# Tuning a nanobody against a Kutzneria monooxygenase

The target was a protein annotated as an antibiotic biosynthesis monooxygenase from Kutzneria sp. CA-103260, possibly one domain of it. The site spanned a helical surface and neighbouring strands.

Target sequence: MSNGAVIIISVTTTLADRSDRDRLAELLTASRVETLKEPGVVEYKITADFRDPRVLHSLEIYRDEAGLRAHAEAPHLRAVLAATSTMDIKMDATAWTGDTEPFDLSSFLV

Starting nanobody: QVQLVESGGGLVQPGRSLRLSCAASGYTSSILFMAWYRQAPGKQRELVASIYLGFSKIYADSVKGRFTISRDNGKNTVYLQMNSLKPEDTAVYYCNVNRNGYWGQGTQVTVSS

Predicted complex (target, then binder):
Amino acid sequence: MSNGAVIIISVTTTLADRSDRDRLAELLTASRVETLKEPGVVEYKITADFRDPRVLHSLEIYRDEAGLRAHAEAPHLRAVLAATSTMDIKMDATAWTGDTEPFDLSSFLV
Amino acid sequence: QVQLVESGGGLVQPGRSLRLSCAASGYTSSILFMAWYRQAPGKQRELVASIYLGFSKIYADSVKGRFTISRDNGKNTVYLQMNSLKPEDTAVYYCNVNRNGYWGQGTQVTVSS
């Protein structure tokens, strides 16, 4: 039986301009192909901000701490970090834990 | 506001060691990424070492095997242990947190006879 909690990480990433944002988006999109093959990754979504062309949002869900650790050491992530090492980037990150089962919204339907 | 304070630089002879420290304060969000960069006169700033989530480490080829990055999560402090220093390591060393655009004044490392 799974006894761990998923780890949820929300990141807002602001680049210096649209060009840098689009370059990072390309790198992350390519890296995501490999990330989704990791058995410890539940979700890895990357979106462009609707209003600010410099901004990306990402939602990452890992099955457990081991899944997060494996991703943090993955060659495809390390390649993105290396390729972007001189970009002006601002990351704002928050992490939560959650149940391995989705919350059942039917309890709000009376 | 974010503040980054680098320390531990100095003048040393080739082959000696230094340990740099960087204290980060003013952060209210999770710190995922900490790194050391360096800039020699007339050169662009380059990544020396980074640590992601306290354990995933990347090193520039020129420092692999000689430098070690580490992090004290309880103090939001990142360290760079620099062994077997060479004249080409001479630079101002800067720390960075979460890849943001905040930079301190840096700490000078000079390696010469």

All structures and binding effects here came from computer prediction, not laboratory tests. Numbering runs sequentially along each chain, without an antibody scheme. Changed residues always belonged to the binder, and the partners they touched to the target. Each mutant was compared with the parent sequence, the best design up to that point.

## Serine 29 to phenylalanine, tyrosine 52 to phenylalanine, phenylalanine 55 to leucine, asparagine 100 to serine

Ser29 touched the target's Ala93; Tyr52 touched Ala72, Leu77 and Leu81; Phe55 touched Arg69, Ala72 and Glu73; and Asn100 met Ile89 and Lys90. These changes were predicted to hurt binding. No reliable pose emerged to explain why.

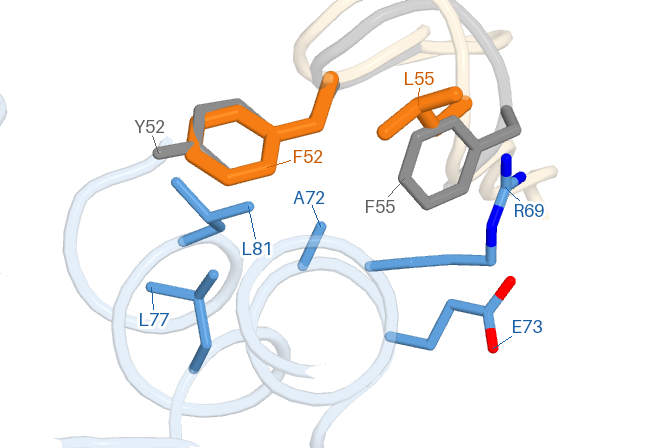
Tyrosine 52 to phenylalanine and phenylalanine 55 to leucine near Arg69, Glu73 and Leu81, with old side chains gray, new ones orange and target residues blue. Throughout, dashed lines are the polar contacts of just the one model drawn; a bond that most other predictions lack is treated as absent in the text.

## Serine 29 to glycine, serine 30 to aspartate, leucine 53 to isoleucine, isoleucine 58 to asparagine

Both serines contacted the target's Ala93, Leu53 touched Leu68, and Ile58 lay against Arg78 and Leu81. The predicted call was reduced binding. The pose became uncertain, perhaps partly because polar asparagine suited Leu81 poorly.

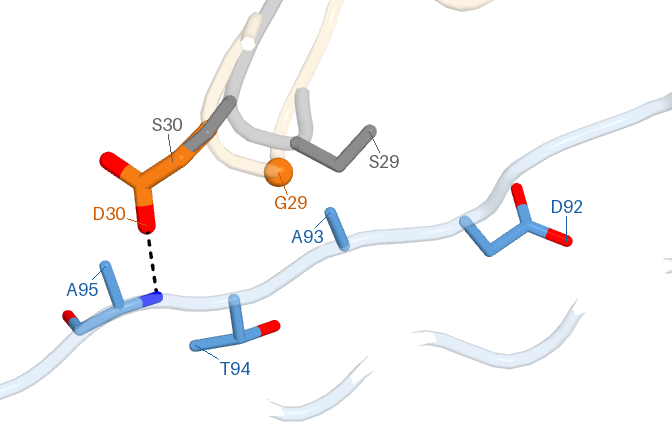
Serine 30 to aspartate and serine 29 to glycine beside target residues Asp92 to Ala95.

## Serine 30 to lysine, tyrosine 52 to leucine, leucine 53 to tryptophan, phenylalanine 55 to methionine

Ser30 shared a backbone hydrogen bond with the target's Ala93, while the other three covered the helical surface. Modelled engagement waned sharply, leaving no dependable pose. Reshaping three neighbouring side chains may have spoiled the fit.

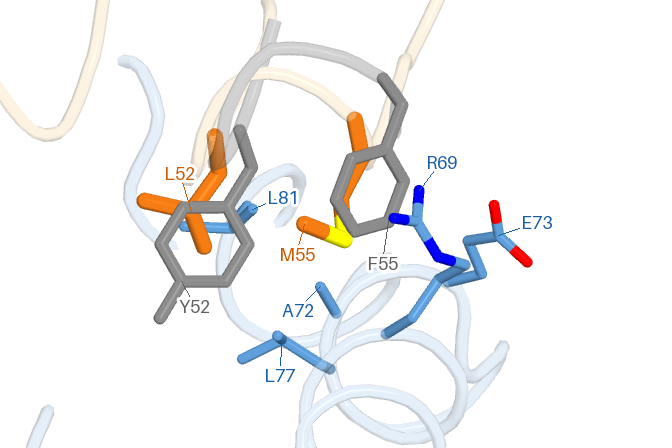
Phenylalanine 55 to methionine and tyrosine 52 to leucine near target Arg69, Glu73 and Leu81.

## Serine 30 to threonine, phenylalanine 55 to arginine

Ser30 bonded to the target's Ala93 backbone, and Phe55 rested on Arg69, Ala72 and Glu73. The changes were predicted to help binding, and this mutant became the parent sequence.

Thr30 kept the bond and added packing against Ala93. Arg55 retained the old contacts and formed a salt bridge with Glu73, which plausibly outweighed repulsion from Arg69. Elsewhere, binder Phe33 left Leu81, Tyr37 lost its bond to Ser85, and Ile58 reached Ala82.

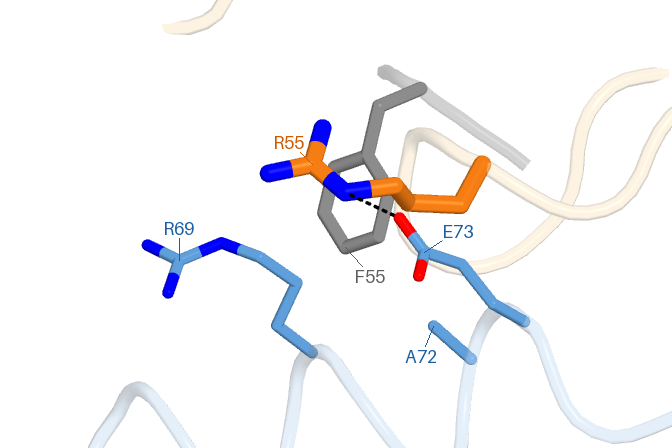
Phenylalanine 55 to arginine beside target Arg69, Ala72 and Glu73.

## Phenylalanine 33 to tyrosine, leucine 53 to phenylalanine

Phe33 now touched the target's Met91, and Leu53 touched Leu68 and Ala72. The prediction was greatly reduced binding, without a trustworthy pose. An added hydroxyl or a bulkier ring may have crowded these nonpolar contacts.

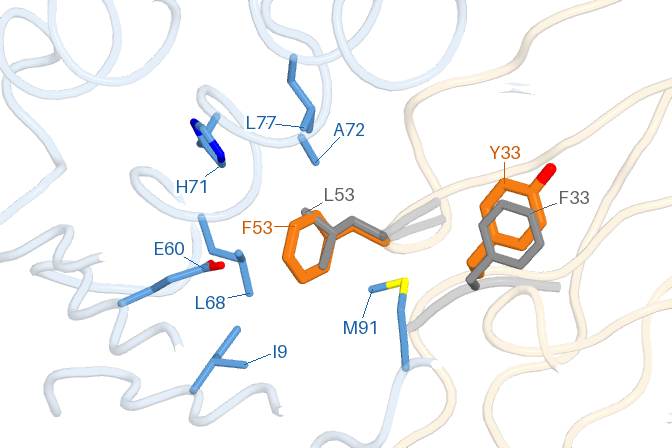
Leucine 53 to phenylalanine and phenylalanine 33 to tyrosine near target Leu68, Ala72 and Met91.

## Serine 56 to aspartate

Ser56 only grazed the target's Ala72, Arg78 and Leu81. Predicted engagement fell steeply, and the pose became unreliable. Despite the nearby arginine, a carboxylate probably sat badly beside nonpolar Leu81 and acidic Glu73.

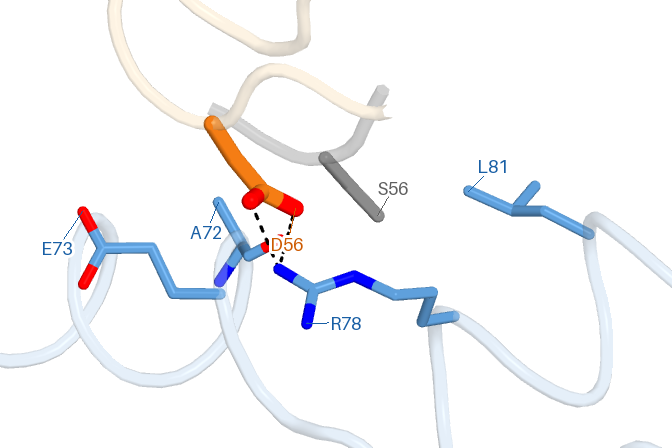
Serine 56 to aspartate among target Ala72, Glu73, Arg78 and Leu81.

## Tyrosine 52 to asparagine, asparagine 98 to glycine

Tyr52 lay against the target's Leu77, Leu81 and Met91, and Asn98 paired with the Met91 backbone. The changes were predicted to hurt binding badly, with no convincing pose. Asparagine likely covered less hydrophobic surface, while glycine may have loosened the pairing.

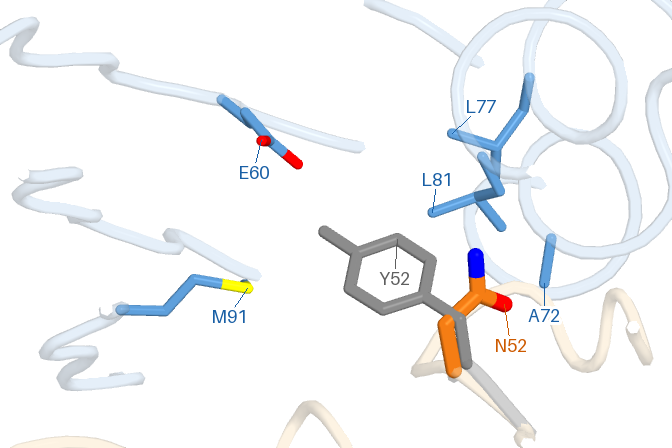
Tyrosine 52 to asparagine, laid onto the earlier pose, near target Leu77, Leu81 and Met91.

## Serine 56 to tryptophan

Ser56, again, lightly brushed the target's Ala72, Arg78 and Leu81. The computed call was much weaker binding, and no pose was credible. Tryptophan was probably too large, so light contact need not have meant spare room.

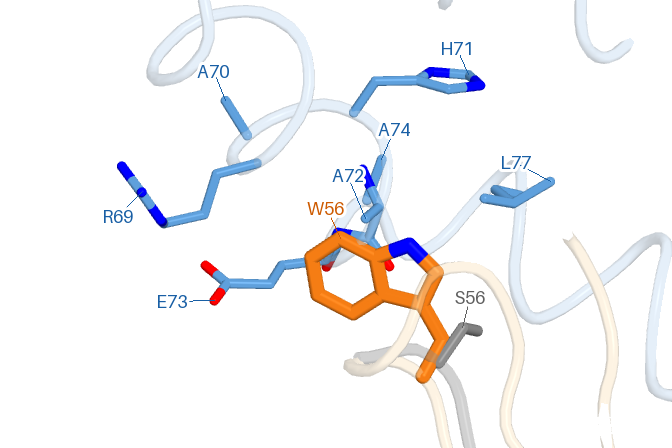
Serine 56 to tryptophan, laid onto the earlier pose, beside target Ala72, Glu73 and Leu77.

## Leucine 32 to isoleucine, leucine 53 to phenylalanine, lysine 57 to leucine, asparagine 98 to aspartate

Leu32 touched the target's Ala93, Leu53 touched Leu68 and Ala72, Lys57 skimmed Arg78, and Asn98 paired with Met91. Modelled engagement dropped sharply, with no settled pose. Phe53 had appeared in an earlier large loss, making it a suspect, though never an isolated one.

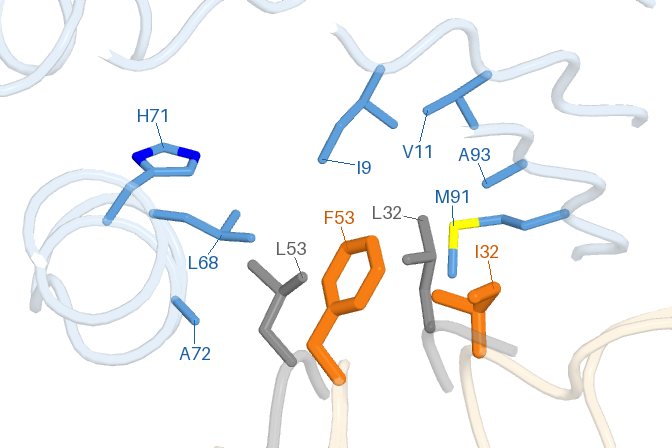
Leucine 53 to phenylalanine and leucine 32 to isoleucine near target Val11, Leu68 and Ala93.

## Leucine 53 to isoleucine, glycine 101 to aspartate

Leu53 contacted the target's Leu68 and Ala72, whereas Gly101 had no steady partner. The changes were predicted to hurt binding. Ile53 kept both contacts, Asp101 hardly reached Lys90, and binder Tyr52 traded Met91 for Ala72. These shifts did not clearly explain the loss.

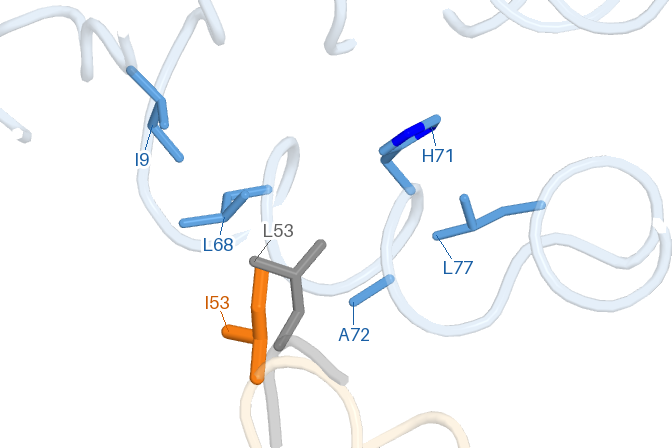
Leucine 53 to isoleucine near target Leu68, His71 and Ala72.

## Isoleucine 58 to leucine, arginine 99 to lysine

Ile58 touched the target's Arg78, Leu81 and Ala82, while Arg99 bonded to the Thr84 backbone and touched Ile89. The predicted call was enhanced binding, and both changes entered the parent sequence.

Leu58 kept the same partners. Lys99 gave up the hydrogen bond but lay against both Ile89 and Met91, whose nonpolar surfaces may have suited its hydrocarbon stem. Binder Ser29 also gained a hydrogen bond to Asp92, and Leu32 reached Val11, suggesting a closer fit along the strands.

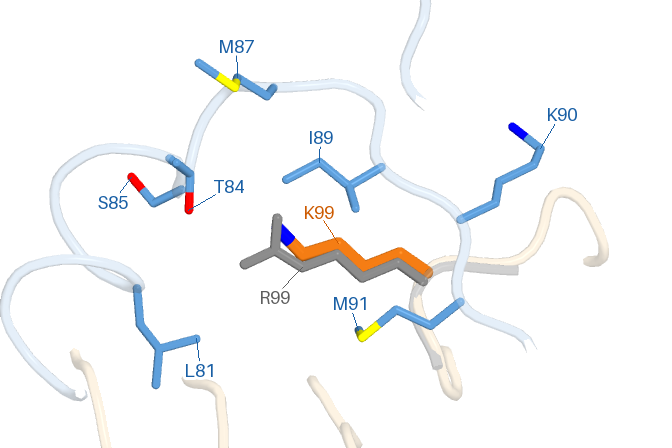
Arginine 99 to lysine near target Thr84, Ile89 and Met91.

## Threonine 30 to aspartate, phenylalanine 33 to leucine

Thr30 bonded to the backbones of the target's Ala93 and Ala95 and packed against Ala93 and Thr94; Phe33 touched Met91. Predicted engagement waned. Asp30 kept both bonds but lost the Ala93 packing, Leu33 still touched Met91, and binder Leu53 left Leu68. Thinner nonpolar contact may have been responsible.

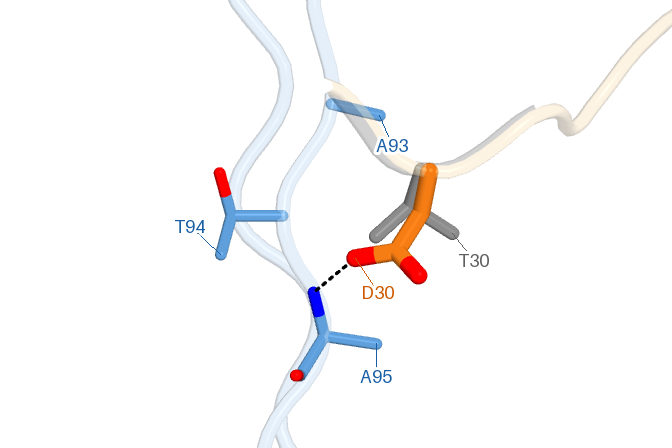
Threonine 30 to aspartate beside target Ala93, Thr94 and Ala95.

## Serine 29 to lysine

Ser29 made a hydrogen bond to the target's Asp92. The change was predicted to help binding and joined the parent sequence. Lys29 lay against Asp92 and formed a salt bridge, while binder Thr30 gained packing with Ala95. Because this change came alone, the gain belonged to lysine, most likely through charge pairing.

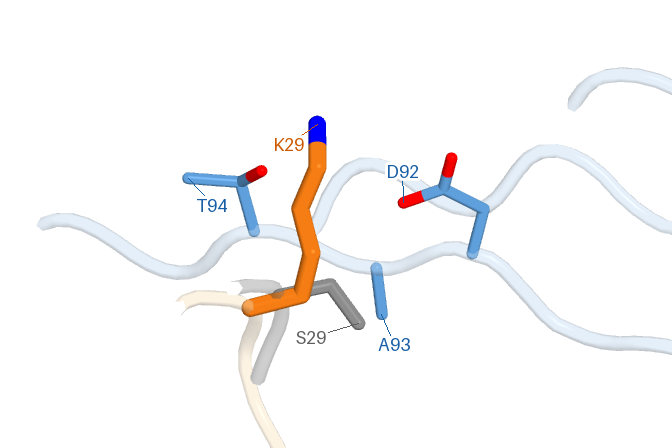
Serine 29 to lysine beside target Asp92, Ala93 and Thr94.

## Tyrosine 52 to isoleucine, arginine 55 to phenylalanine

Tyr52 covered the target's Leu77 and Leu81, and Arg55 bridged to Glu73. The prediction was far weaker binding, with no reliable pose. Phenylalanine could not form the bridge, but the starting design had held a pose with it, so losing the tyrosine probably contributed.

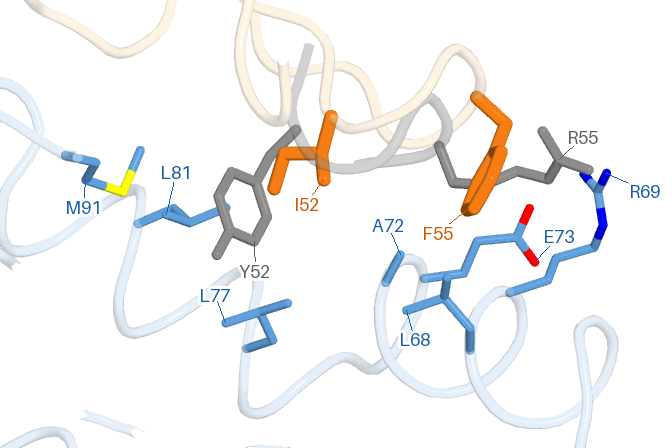
Arginine 55 to phenylalanine and tyrosine 52 to isoleucine near target Glu73, Leu77 and Leu81.

## Threonine 30 to valine, serine 56 to threonine

Thr30 ran along the target's Ala93 to Ala95, and Ser56 shared a backbone bond with Ala72. Modelled engagement persisted essentially unchanged, and the parent sequence stayed. Val30 kept the packing but lost the Ala95 hydrogen bond. Thr56 bonded to Ala72 and packed against Arg78 and Leu81, so a loss and a gain may have cancelled.

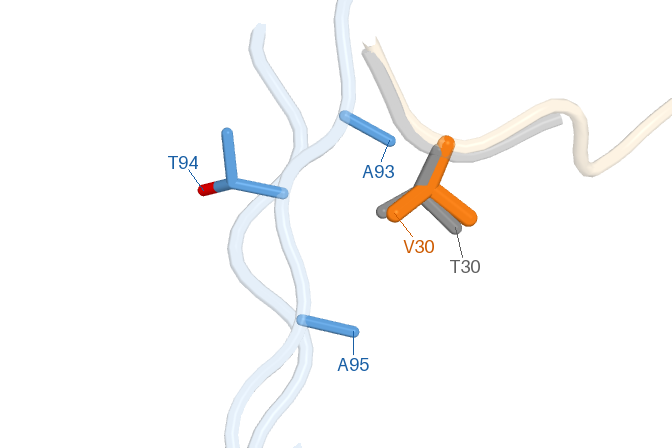
Threonine 30 to valine beside target Ala93, Thr94 and Ala95.

## Leucine 32 to isoleucine, serine 56 to threonine, lysine 57 to threonine, glycine 101 to aspartate

Leu32 touched the target's Ile9, Val11 and Ala93, Ser56 bonded to Ala72, Lys57 grazed Arg78, and Gly101 lacked a partner. The changes were predicted to help binding, and all four passed into the parent sequence.

Ile32 exchanged Ile9 for Met91. Thr56 again packed against Arg78 and Leu81, the Thr57 backbone bonded to Arg78, and Asp101 formed a salt bridge with Lys90. None could be credited alone, and Ile32 and Asp101 had each appeared in a losing mutant, a reminder that accompanying changes mattered.

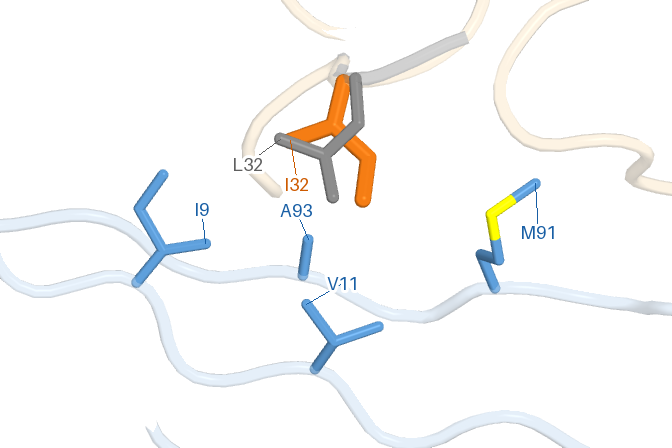
Leucine 32 to isoleucine among target Ile9, Val11, Met91 and Ala93.

## Lysine 29 to glycine, arginine 55 to leucine, threonine 56 to serine, threonine 57 to proline

Lys29 and Arg55 bridged to the target's Asp92 and Glu73, Thr56 touched Ala72, Arg78 and Leu81, and Thr57 bonded to Arg78. The computed call was greatly reduced binding. Pro57 kept the backbone bond, but Ser56 lost Leu81 and both of those salt bridges vanished, probably the main cost.

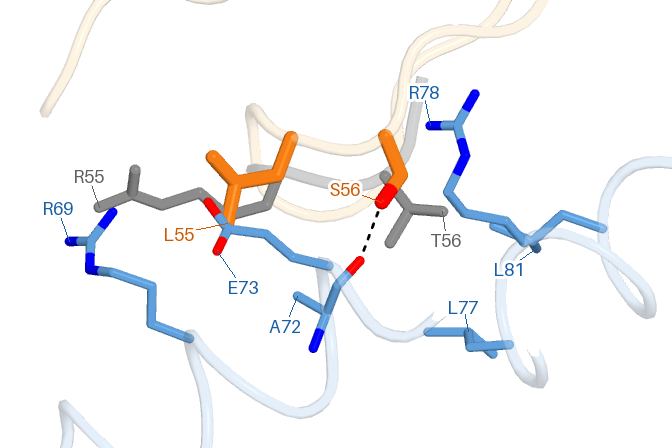
Arginine 55 to leucine and threonine 56 to serine near target Glu73, Arg78 and Leu81.

## Arginine 55 to threonine, threonine 57 to arginine

Arg55 touched the target's Arg69 and Ala72 and bridged to Glu73, while Thr57 bonded to Arg78. Predicted engagement weakened greatly. Thr55 lost the bridge and the Ala72 contact. Arg57 kept the backbone bond, though its charge near Arg78 may have added to the loss.

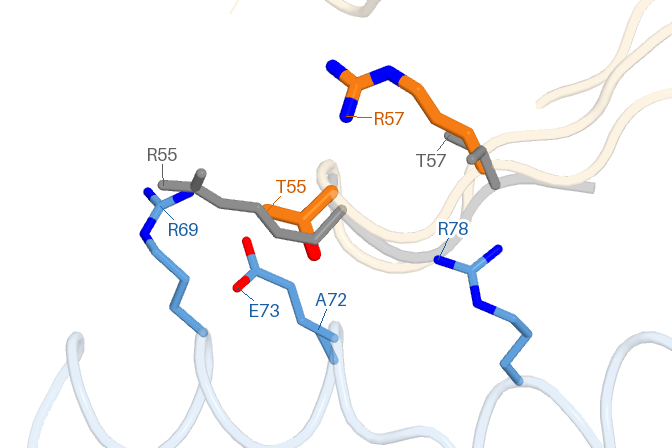
Arginine 55 to threonine and threonine 57 to arginine near target Arg69, Glu73 and Arg78.

## Isoleucine 32 to phenylalanine, threonine 56 to serine

Ile32 nestled against the target's Val11, Met91 and Ala93, and Thr56 contacted Ala72, Arg78 and Leu81. The changes were predicted to hurt binding severely, leaving no credible pose. Earlier parents had tolerated Ser56, so crowding by Phe32 was the likelier cause.

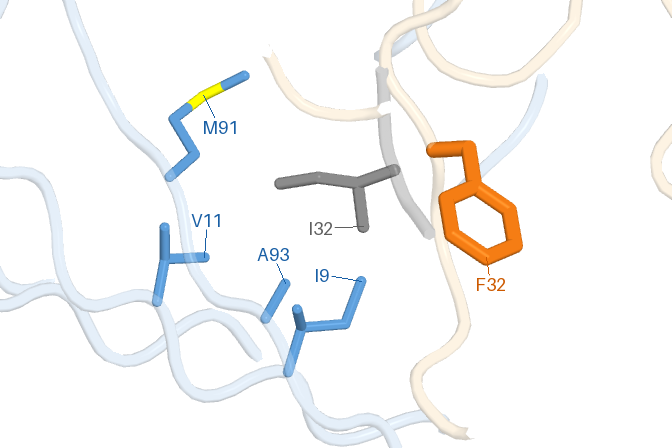
Isoleucine 32 to phenylalanine among target Ile9, Val11, Met91 and Ala93.

## What the target wanted

The best design was the mutant that introduced Ile32, Thr56, Thr57 and Asp101, and it carried Lys29, Thr30, Arg55, Leu58 and Lys99 from earlier parents. Its predicted binding was far better than at the start, though the modelled interface was only moderately confident.

Final nanobody: QVQLVESGGGLVQPGRSLRLSCAASGYTKTIIFMAWYRQAPGKQRELVASIYLGRTTLYADSVKGRFTISRDNGKNTVYLQMNSLKPEDTAVYYCNVNKNDYWGQGTQVTVSS

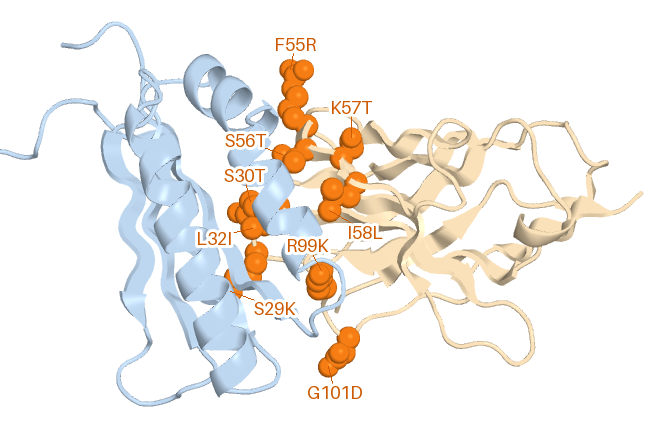
The final complex, with the target pale blue, the binder pale orange and side chains differing from the start as orange spheres.

The predictions favored complementary charges: binder Lys29 against the target's Asp92, Arg55 against Glu73 and, less certainly, Asp101 against Lys90. Along the strands, they favored backbone pairing by Thr30 and Asn98, with Ile32, Phe33 and Lys99 covering the target's Met91.

On the helices, they favored Tyr52 over the target's Leu77 and Leu81, leucines at binder positions 53 and 58, and a small hydroxyl-bearing residue at 56. The clearest things to avoid were aspartate and tryptophan at 56. Aromatic rings at 32 or 53, and any replacement of Tyr52, also accompanied predicted losses, although those changes were never tested alone.